Engineer: The target is a WYL domain-containing protein from Eubacteriales, possibly just one domain of it, and the binder is a nanobody.

Target sequence: MISSEIIKVLSDAIKLRKSVVLKYDRPGDNAKGERIGYPHALYVHTSTNNILFDLFQIQGDSSKPLVAGGDWRQFDVKYVTSIWIKGDIFNVQNGYN

Starting nanobody: QVQLVETGGGLVQAGGSLRLSCAASGNISSIYNMGWFRQAPGKQRELVAAINRNGNTYYADSVKGRFTISRDNTKGSVYLQMNSLKPEDTAVYYCAASLSIAYLDEYDYWGRGTQVTVSS

Co-folded model of the target and the binder:
């Protein structure tokens, strides 16, 4: 996926309060598998102009083990290789599922 | 308009394999995502696998390592290779196509389905 597509997906997921599943392939990281969480913010880092986002990661691969219930992670969009809107596991609209 | 036609369903013994095919016709250039869903009697329809234009895939946990989704963007075709089949894989399998990027659960077009039956 290209960065403009990833930015659109993150923006939609934040606006709709939906979970995502993503893969992150940063050079030097060993954790290249799927990550599941709730994106909360998408912003430009003022000193680097990198596009970053904050994910509350609840499941999946991580270079540092997640605590129970999840952890905050910051990611650079340019290292995201894939992202899907998975939905909200705790979404009240889907309570009858 | 997009039309989807599934083929390759049938009866197979547990531990066997099947390959499902889905042919898309019409305005196939507008399709972002393709996926396979399944519905067993008395159950809700569930996502099995999805693939985007770039070849990025998603699999349900119940099929990871056994099923492989693939796509031919030029033909507008999607495939599901199903290995190590179990009786709980018995369902009608539906091909689906989405005009929206990256949504696992939002599909605009659906095939009529193909029956897969796995005998013990």
């Amino acid at each position: 996926m290209i960065s403009s597509e990833i930015i659109k997906v993150l923006s939609d997921a934040i606006k709709l309060r939906k979970s995502v599943v993503l893969k992150y392939d940063r050079p030097g990281d060993n954790a290249k598998g799927e990550r599941i969480g709730y994106p909360h913010a998408l912003y430009v880092h003022t000193s680097t102009n990198n596009i970053l986002f904050d994910l509350f990661q609840i499941q999946g691969d991580s270079s540092k083990p997640l605590v129970a219930g999840g952890d905050w992670r910051q990611f650079d969009v340019k290292y995201v290789t894939s992202i899907w809107i998975k939905g909200d596991i705790f979404n009240v609209q889907n309570g009858y599922n | 308009q997009v039309q989807l036609v599934e083929t390759g369903g049938g009866l197979v013994q547990a531990g066997g394999s099947l390959r499902l095919s889905c042919a898309a016709s019409g305005n196939i250039s507008s399709i972002y995502n393709m996926g396979w869903f399944r519905q067993a009697p008395g159950k809700q329809r569930e996502l099995v696998a999805a693939i985007n234009r770039n070849g990025n895939t998603y699999y349900a946990d119940s099929v990871k390592g056994r099923f492989t989704i693939s796509r031919d963007n030029t033909k507008g075709s999607v495939y599901l290779q199903m290995n190590s089949l179990k009786p709980e894989d018995t369902a009608v399998y539906y091909c689906a196509a989405s005009l929206s990027i990256a949504y696992l659960d939002e599909y605009d077009y659906w095939g009529r389905g193909t029956q897969v039956t796995v005998s013990s």

What site does it cover?

Analyst: The target's N-terminal helix and nearby strands. All structures and binding changes here are computed, with none measured experimentally. Numbering is sequential along each chain, not by an antibody scheme. The binder's N33 in CDR1 and A50, N52 and Y58 in CDR2 gather around target W84, while A102 and L104 in CDR3 pair their backbone with target I85.

Engineer: What do the binder edits N52G, Y58D and I101L do in the first round?

Analyst: They are predicted to be severely damaging. The edits strip N52 and Y58 from target W84 and alter I101 against the helix. The variant cannot be placed reliably, and no single edit can be blamed.

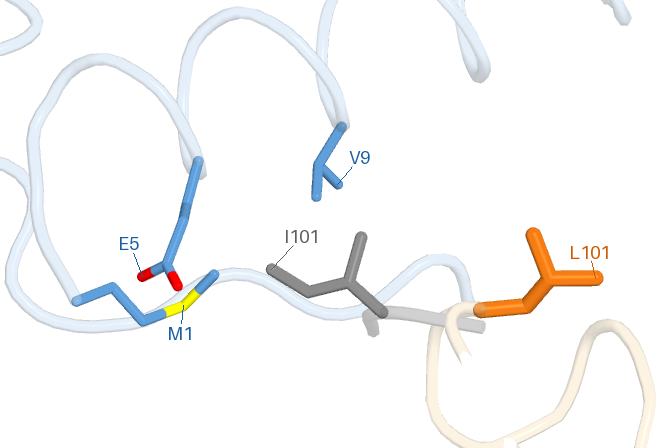
I101L overlaid on the earlier pose, with the old side chain gray, the new one orange and target M1, E5 and V9 blue. Each close-up shows one of several predicted models, with close polar atoms joined by dashes; some don't hold up in repeat predictions, and the text doesn't count them.

Engineer: What about T57N, Y58H and I101L?

Analyst: This set is predicted to be advantageous and becomes the parent sequence, the base for further edits. T57 only grazed target W84, whereas N57 hydrogen-bonds to target K23. H58 stays on W84 and trades target V21 and K86 for a hydrogen bond to E34. L101 keeps only target E5. The new polar contacts may outweigh the lost packing.

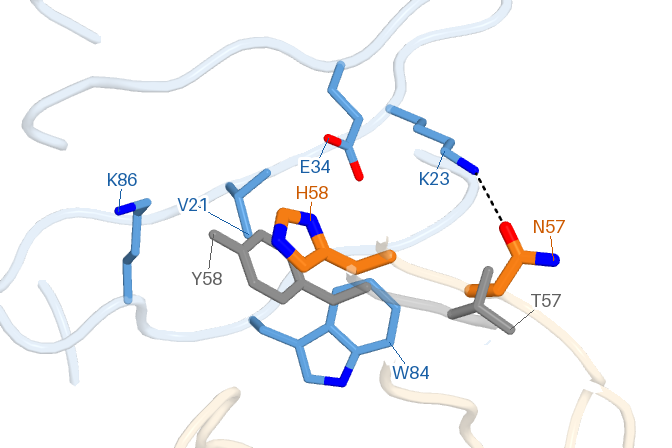
Y58H and T57N beside target V21, K23, E34, W84 and K86.

Engineer: And L104Y?

Analyst: The prediction is that it is highly damaging. L104 lies against target W84 and K86 while bonding to the I85 backbone. Tyrosine leaves no dependable binding mode, perhaps because its ring fits poorly there.

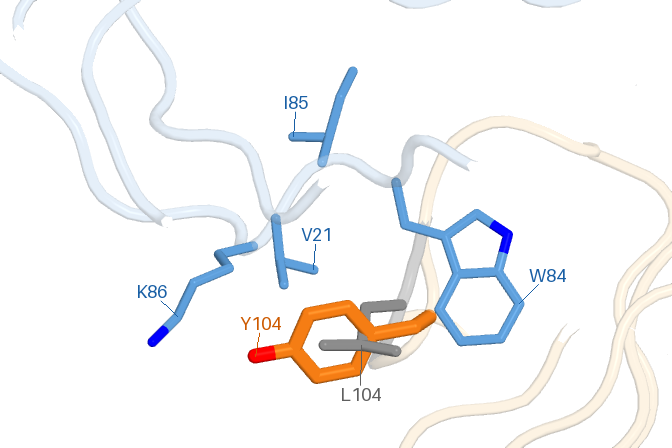
L104Y near target W84, I85 and K86.

Engineer: How does L104E compare?

Analyst: It too is predicted to be severely damaging, with the nanobody's placement uncertain. A charge is probably costly where leucine gave nonpolar contact with target W84.

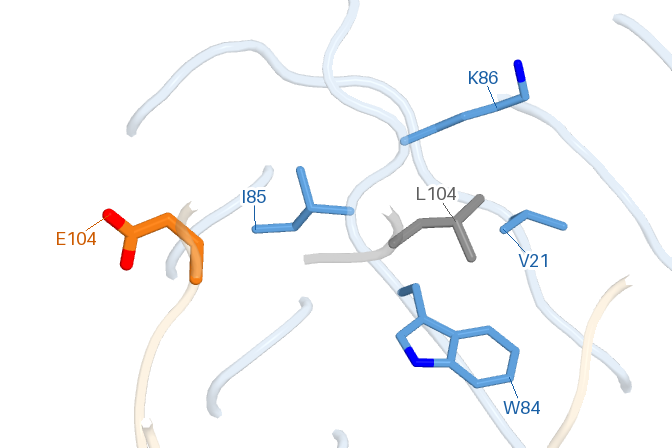
L104E superimposed on the earlier pose, by target W84, I85 and K86.

Engineer: What happens with N52M and H58V?

Analyst: Together they are predicted to be very damaging. Both original residues touch target W84, and valine cannot replace histidine's hydrogen bond to target E34. No trustworthy arrangement emerges to show new contacts.

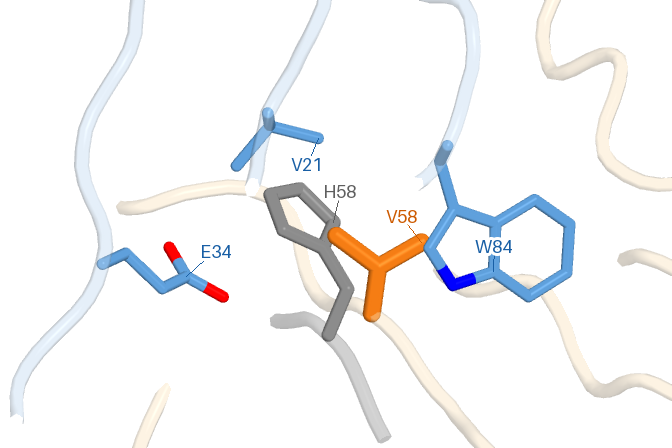
H58V with target V21, E34 and W84.

Engineer: And N57D alone?

Analyst: It is predicted to be tolerated, with essentially no change, so the parent sequence keeps N57. Hydrogen bonding to target K23 becomes a salt bridge, suggesting that either partner suits this lysine.

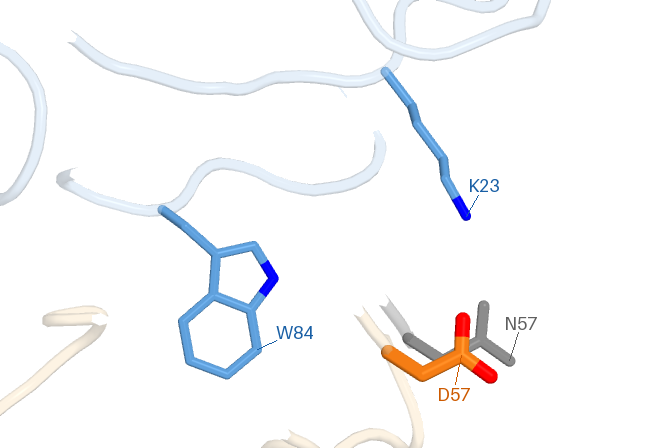
N57D beside target K23 and W84.

Engineer: What of N54R, A102V and Y103R?

Analyst: This round is predicted to be damaging. R54 gains a salt bridge to target E5, and V102 adds packing against target D12 and I85. However, R103, though still on I85, brings positive charge near target K18, and that repulsion may outweigh the gains.

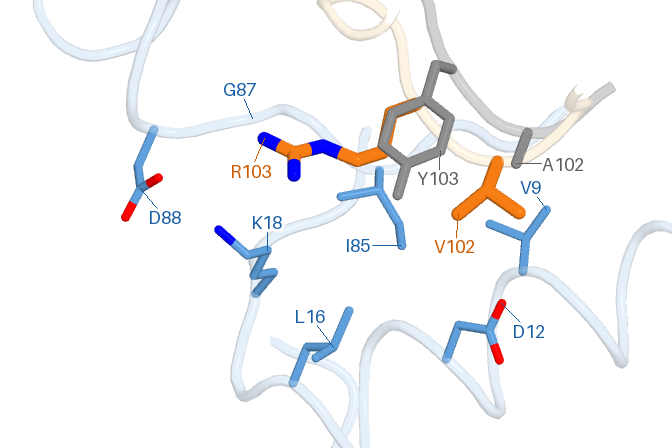
A102V and Y103R among target D12, K18 and I85.

Engineer: How do N52Q and Y59W fare?

Analyst: The pair is predicted to be damaging. Q52 keeps target W84 and adds a hydrogen bond to the target I83 backbone, but W59 finds no lasting partner. The loss of binder K64's salt bridge to target E34, and of N57's backbone bond to target K23, may be responsible.

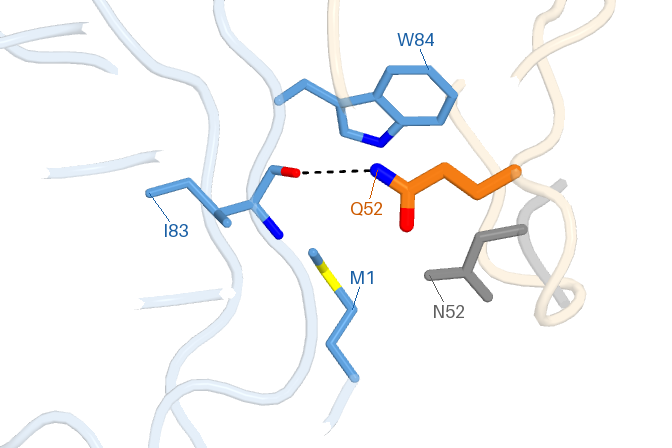
N52Q near target M1, I83 and W84.

Engineer: And N52G, H58N and Y103I?

Analyst: Severely damaging, according to the prediction. N52 and H58 rested on target W84 and Y103 on target I85. With all of them changed, there is no credible complex in which to separate their effects.

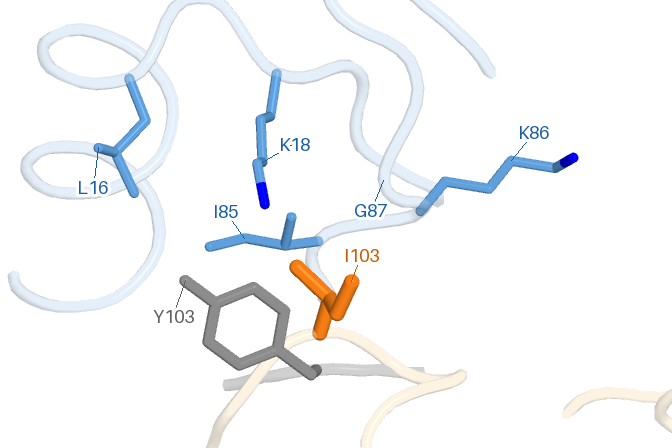
Y103I laid over the earlier pose, near target L16, K18 and I85.

Engineer: What comes of H58Y, L101V and D105E?

Analyst: They are predicted to be tolerated, without gain, and are not kept. Y58 exchanges the hydrogen bond to target E34 for contact with target V21. V101 still meets target E5, and residue 105 still only brushes target K86.

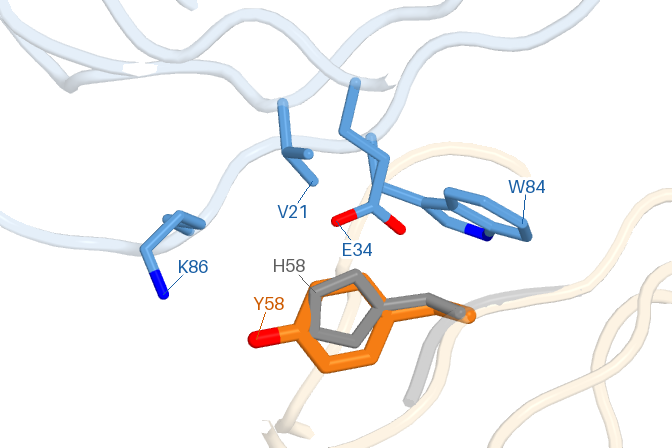
H58Y among target V21, E34, W84 and K86.

Engineer: Suppose H58Y comes with A102Y and E106D?

Analyst: That combination is predicted to be highly damaging. Y58 sits as in the previous round, and Y102 reaches target K8 and V9, but the shorter D106 loses the salt bridge to target K18. That loss or the bulk at 102 could be the cause.

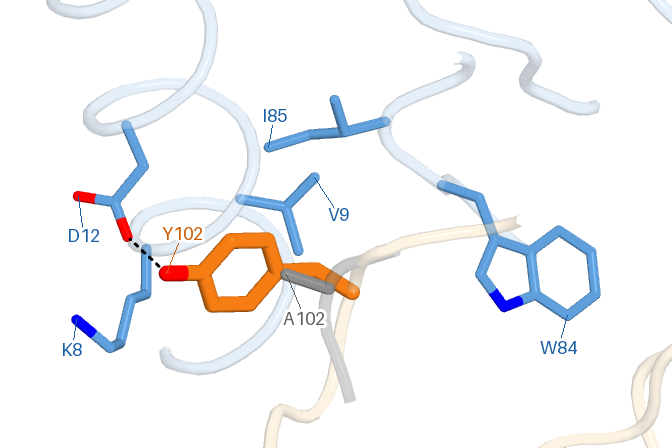
A102Y beside target K8, V9 and I85.

Engineer: And H58Y by itself?

Analyst: It is predicted to be tolerated, about level with the parent sequence, which keeps H58. Tyrosine gives up target E34, gains V21 and stays on W84. The previous round's damage therefore likely involves its other edits.

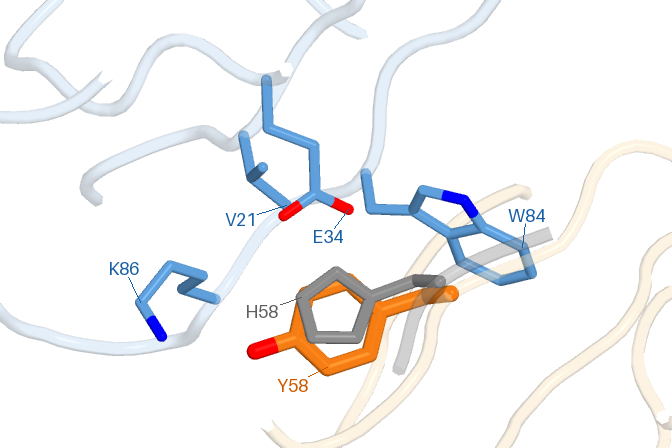
H58Y alone, with target V21, E34, W84 and K86.

Engineer: What does N54Y do?

Analyst: This edit is predicted to be advantageous and joins the parent sequence. Asparagine scarcely reached target M1 and E5. Tyrosine lies against both and hydrogen-bonds to E5, so a longer side chain with a polar tip seems to bridge the gap.

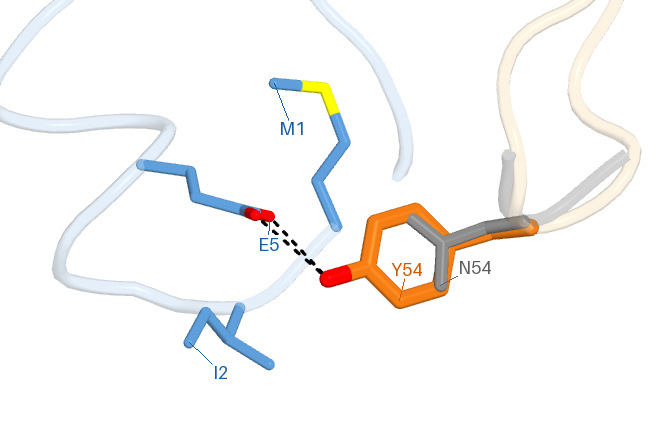
N54Y near target M1, I2 and E5.

Engineer: How about N56L with H58Y?

Analyst: They are predicted to be very damaging. L56 keeps target S82 and adds M1, Y58 hydrogen-bonds to target K86 instead of E34, and N57's backbone bond to target K23 goes. H58Y was neutral earlier, so suspicion falls on N56L, though the contacts do not explain so large a drop.

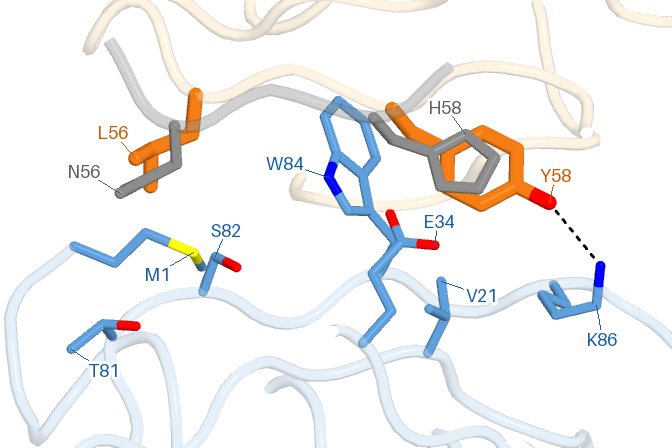
H58Y and N56L with target M1, E34, S82, W84 and K86.

Engineer: And N57R, L101T and D105W?

Analyst: The predicted effect is severely damaging. W105 reaches target I89, but T101 lets go of target E5 and R57 loses the bond to target K23. Arginine may be unwelcome beside that lysine, although this round does not isolate it.

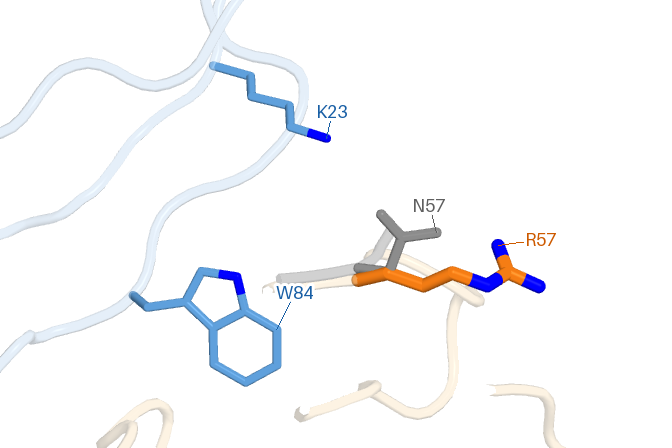
N57R beside target K23 and W84.

Engineer: What about H58M?

Analyst: It is predicted to be highly damaging. Methionine touches target V21, E34 and W84 but lacks histidine's hydrogen bond. Tyrosine was tolerated without that bond, so the missing aromatic ring is the likelier reason.

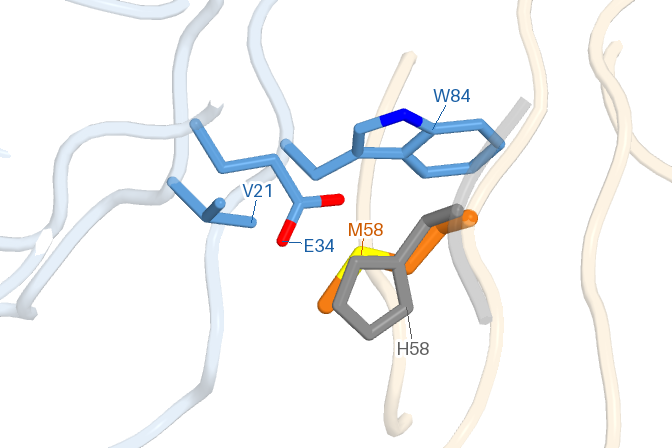
H58M among target V21, E34 and W84.

Engineer: And A102I with D105E?

Analyst: The pair is predicted to be advantageous, and both enter the parent sequence. I102 keeps the backbone bond to target I85 and adds packing against target K8 and I85. Residue 105 still only skims target K86, so isoleucine plausibly contributes more, but neither edit appears alone.

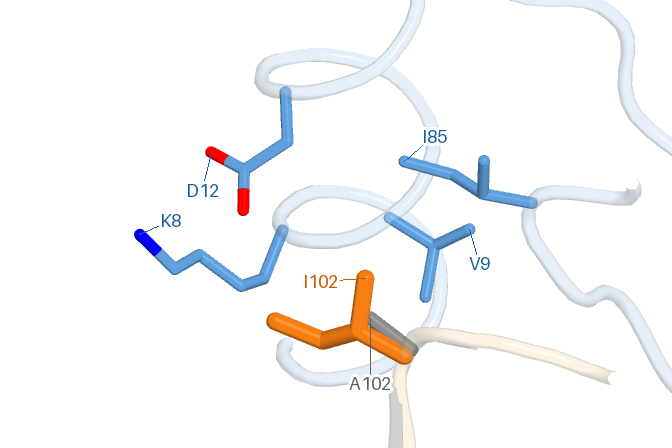
A102I near target K8, V9, D12 and I85.

Engineer: Which design is best overall?

Analyst: The one carrying N54Y, T57N, Y58H, I101L, A102I and D105E. It is predicted to bind far better than the start, with a confidently modelled interface.

Final nanobody: QVQLVETGGGLVQAGGSLRLSCAASGNISSIYNMGWFRQAPGKQRELVAAINRYGNNHYADSVKGRFTISRDNTKGSVYLQMNSLKPEDTAVYYCAASLSLIYLEEYDYWGRGTQVTVSS

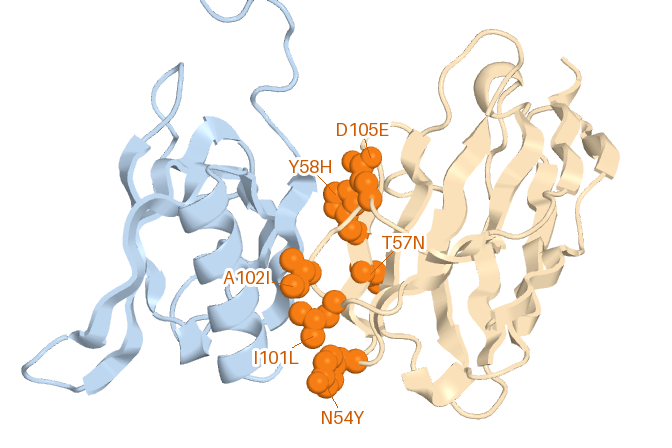
The whole final complex, with the target pale blue, the binder pale orange and side chains that differ from the start as orange spheres.

Engineer: So what does this target want from a binder?

Analyst: The predictions favor surrounding target W84 with the binder's N52, a histidine or tyrosine ring at 58, and leucine at 104, while the backbone of 102 and 104 pairs with target I85. Toward the target's helix, they favor tyrosine at 54, an aliphatic residue at 101 and probably isoleucine at 102. Around these, they favor asparagine or aspartate at 57 for target K23, and keeping binder N56 on target S82, K64 by target E34 and Y103 on target I85.

They argue most directly against tyrosine or glutamate at 104 and methionine at 58. From combined edits only, they also caution against replacing N52 or N56, pairing A102Y with E106D, and placing arginine at 57 or 103, near the target's lysines.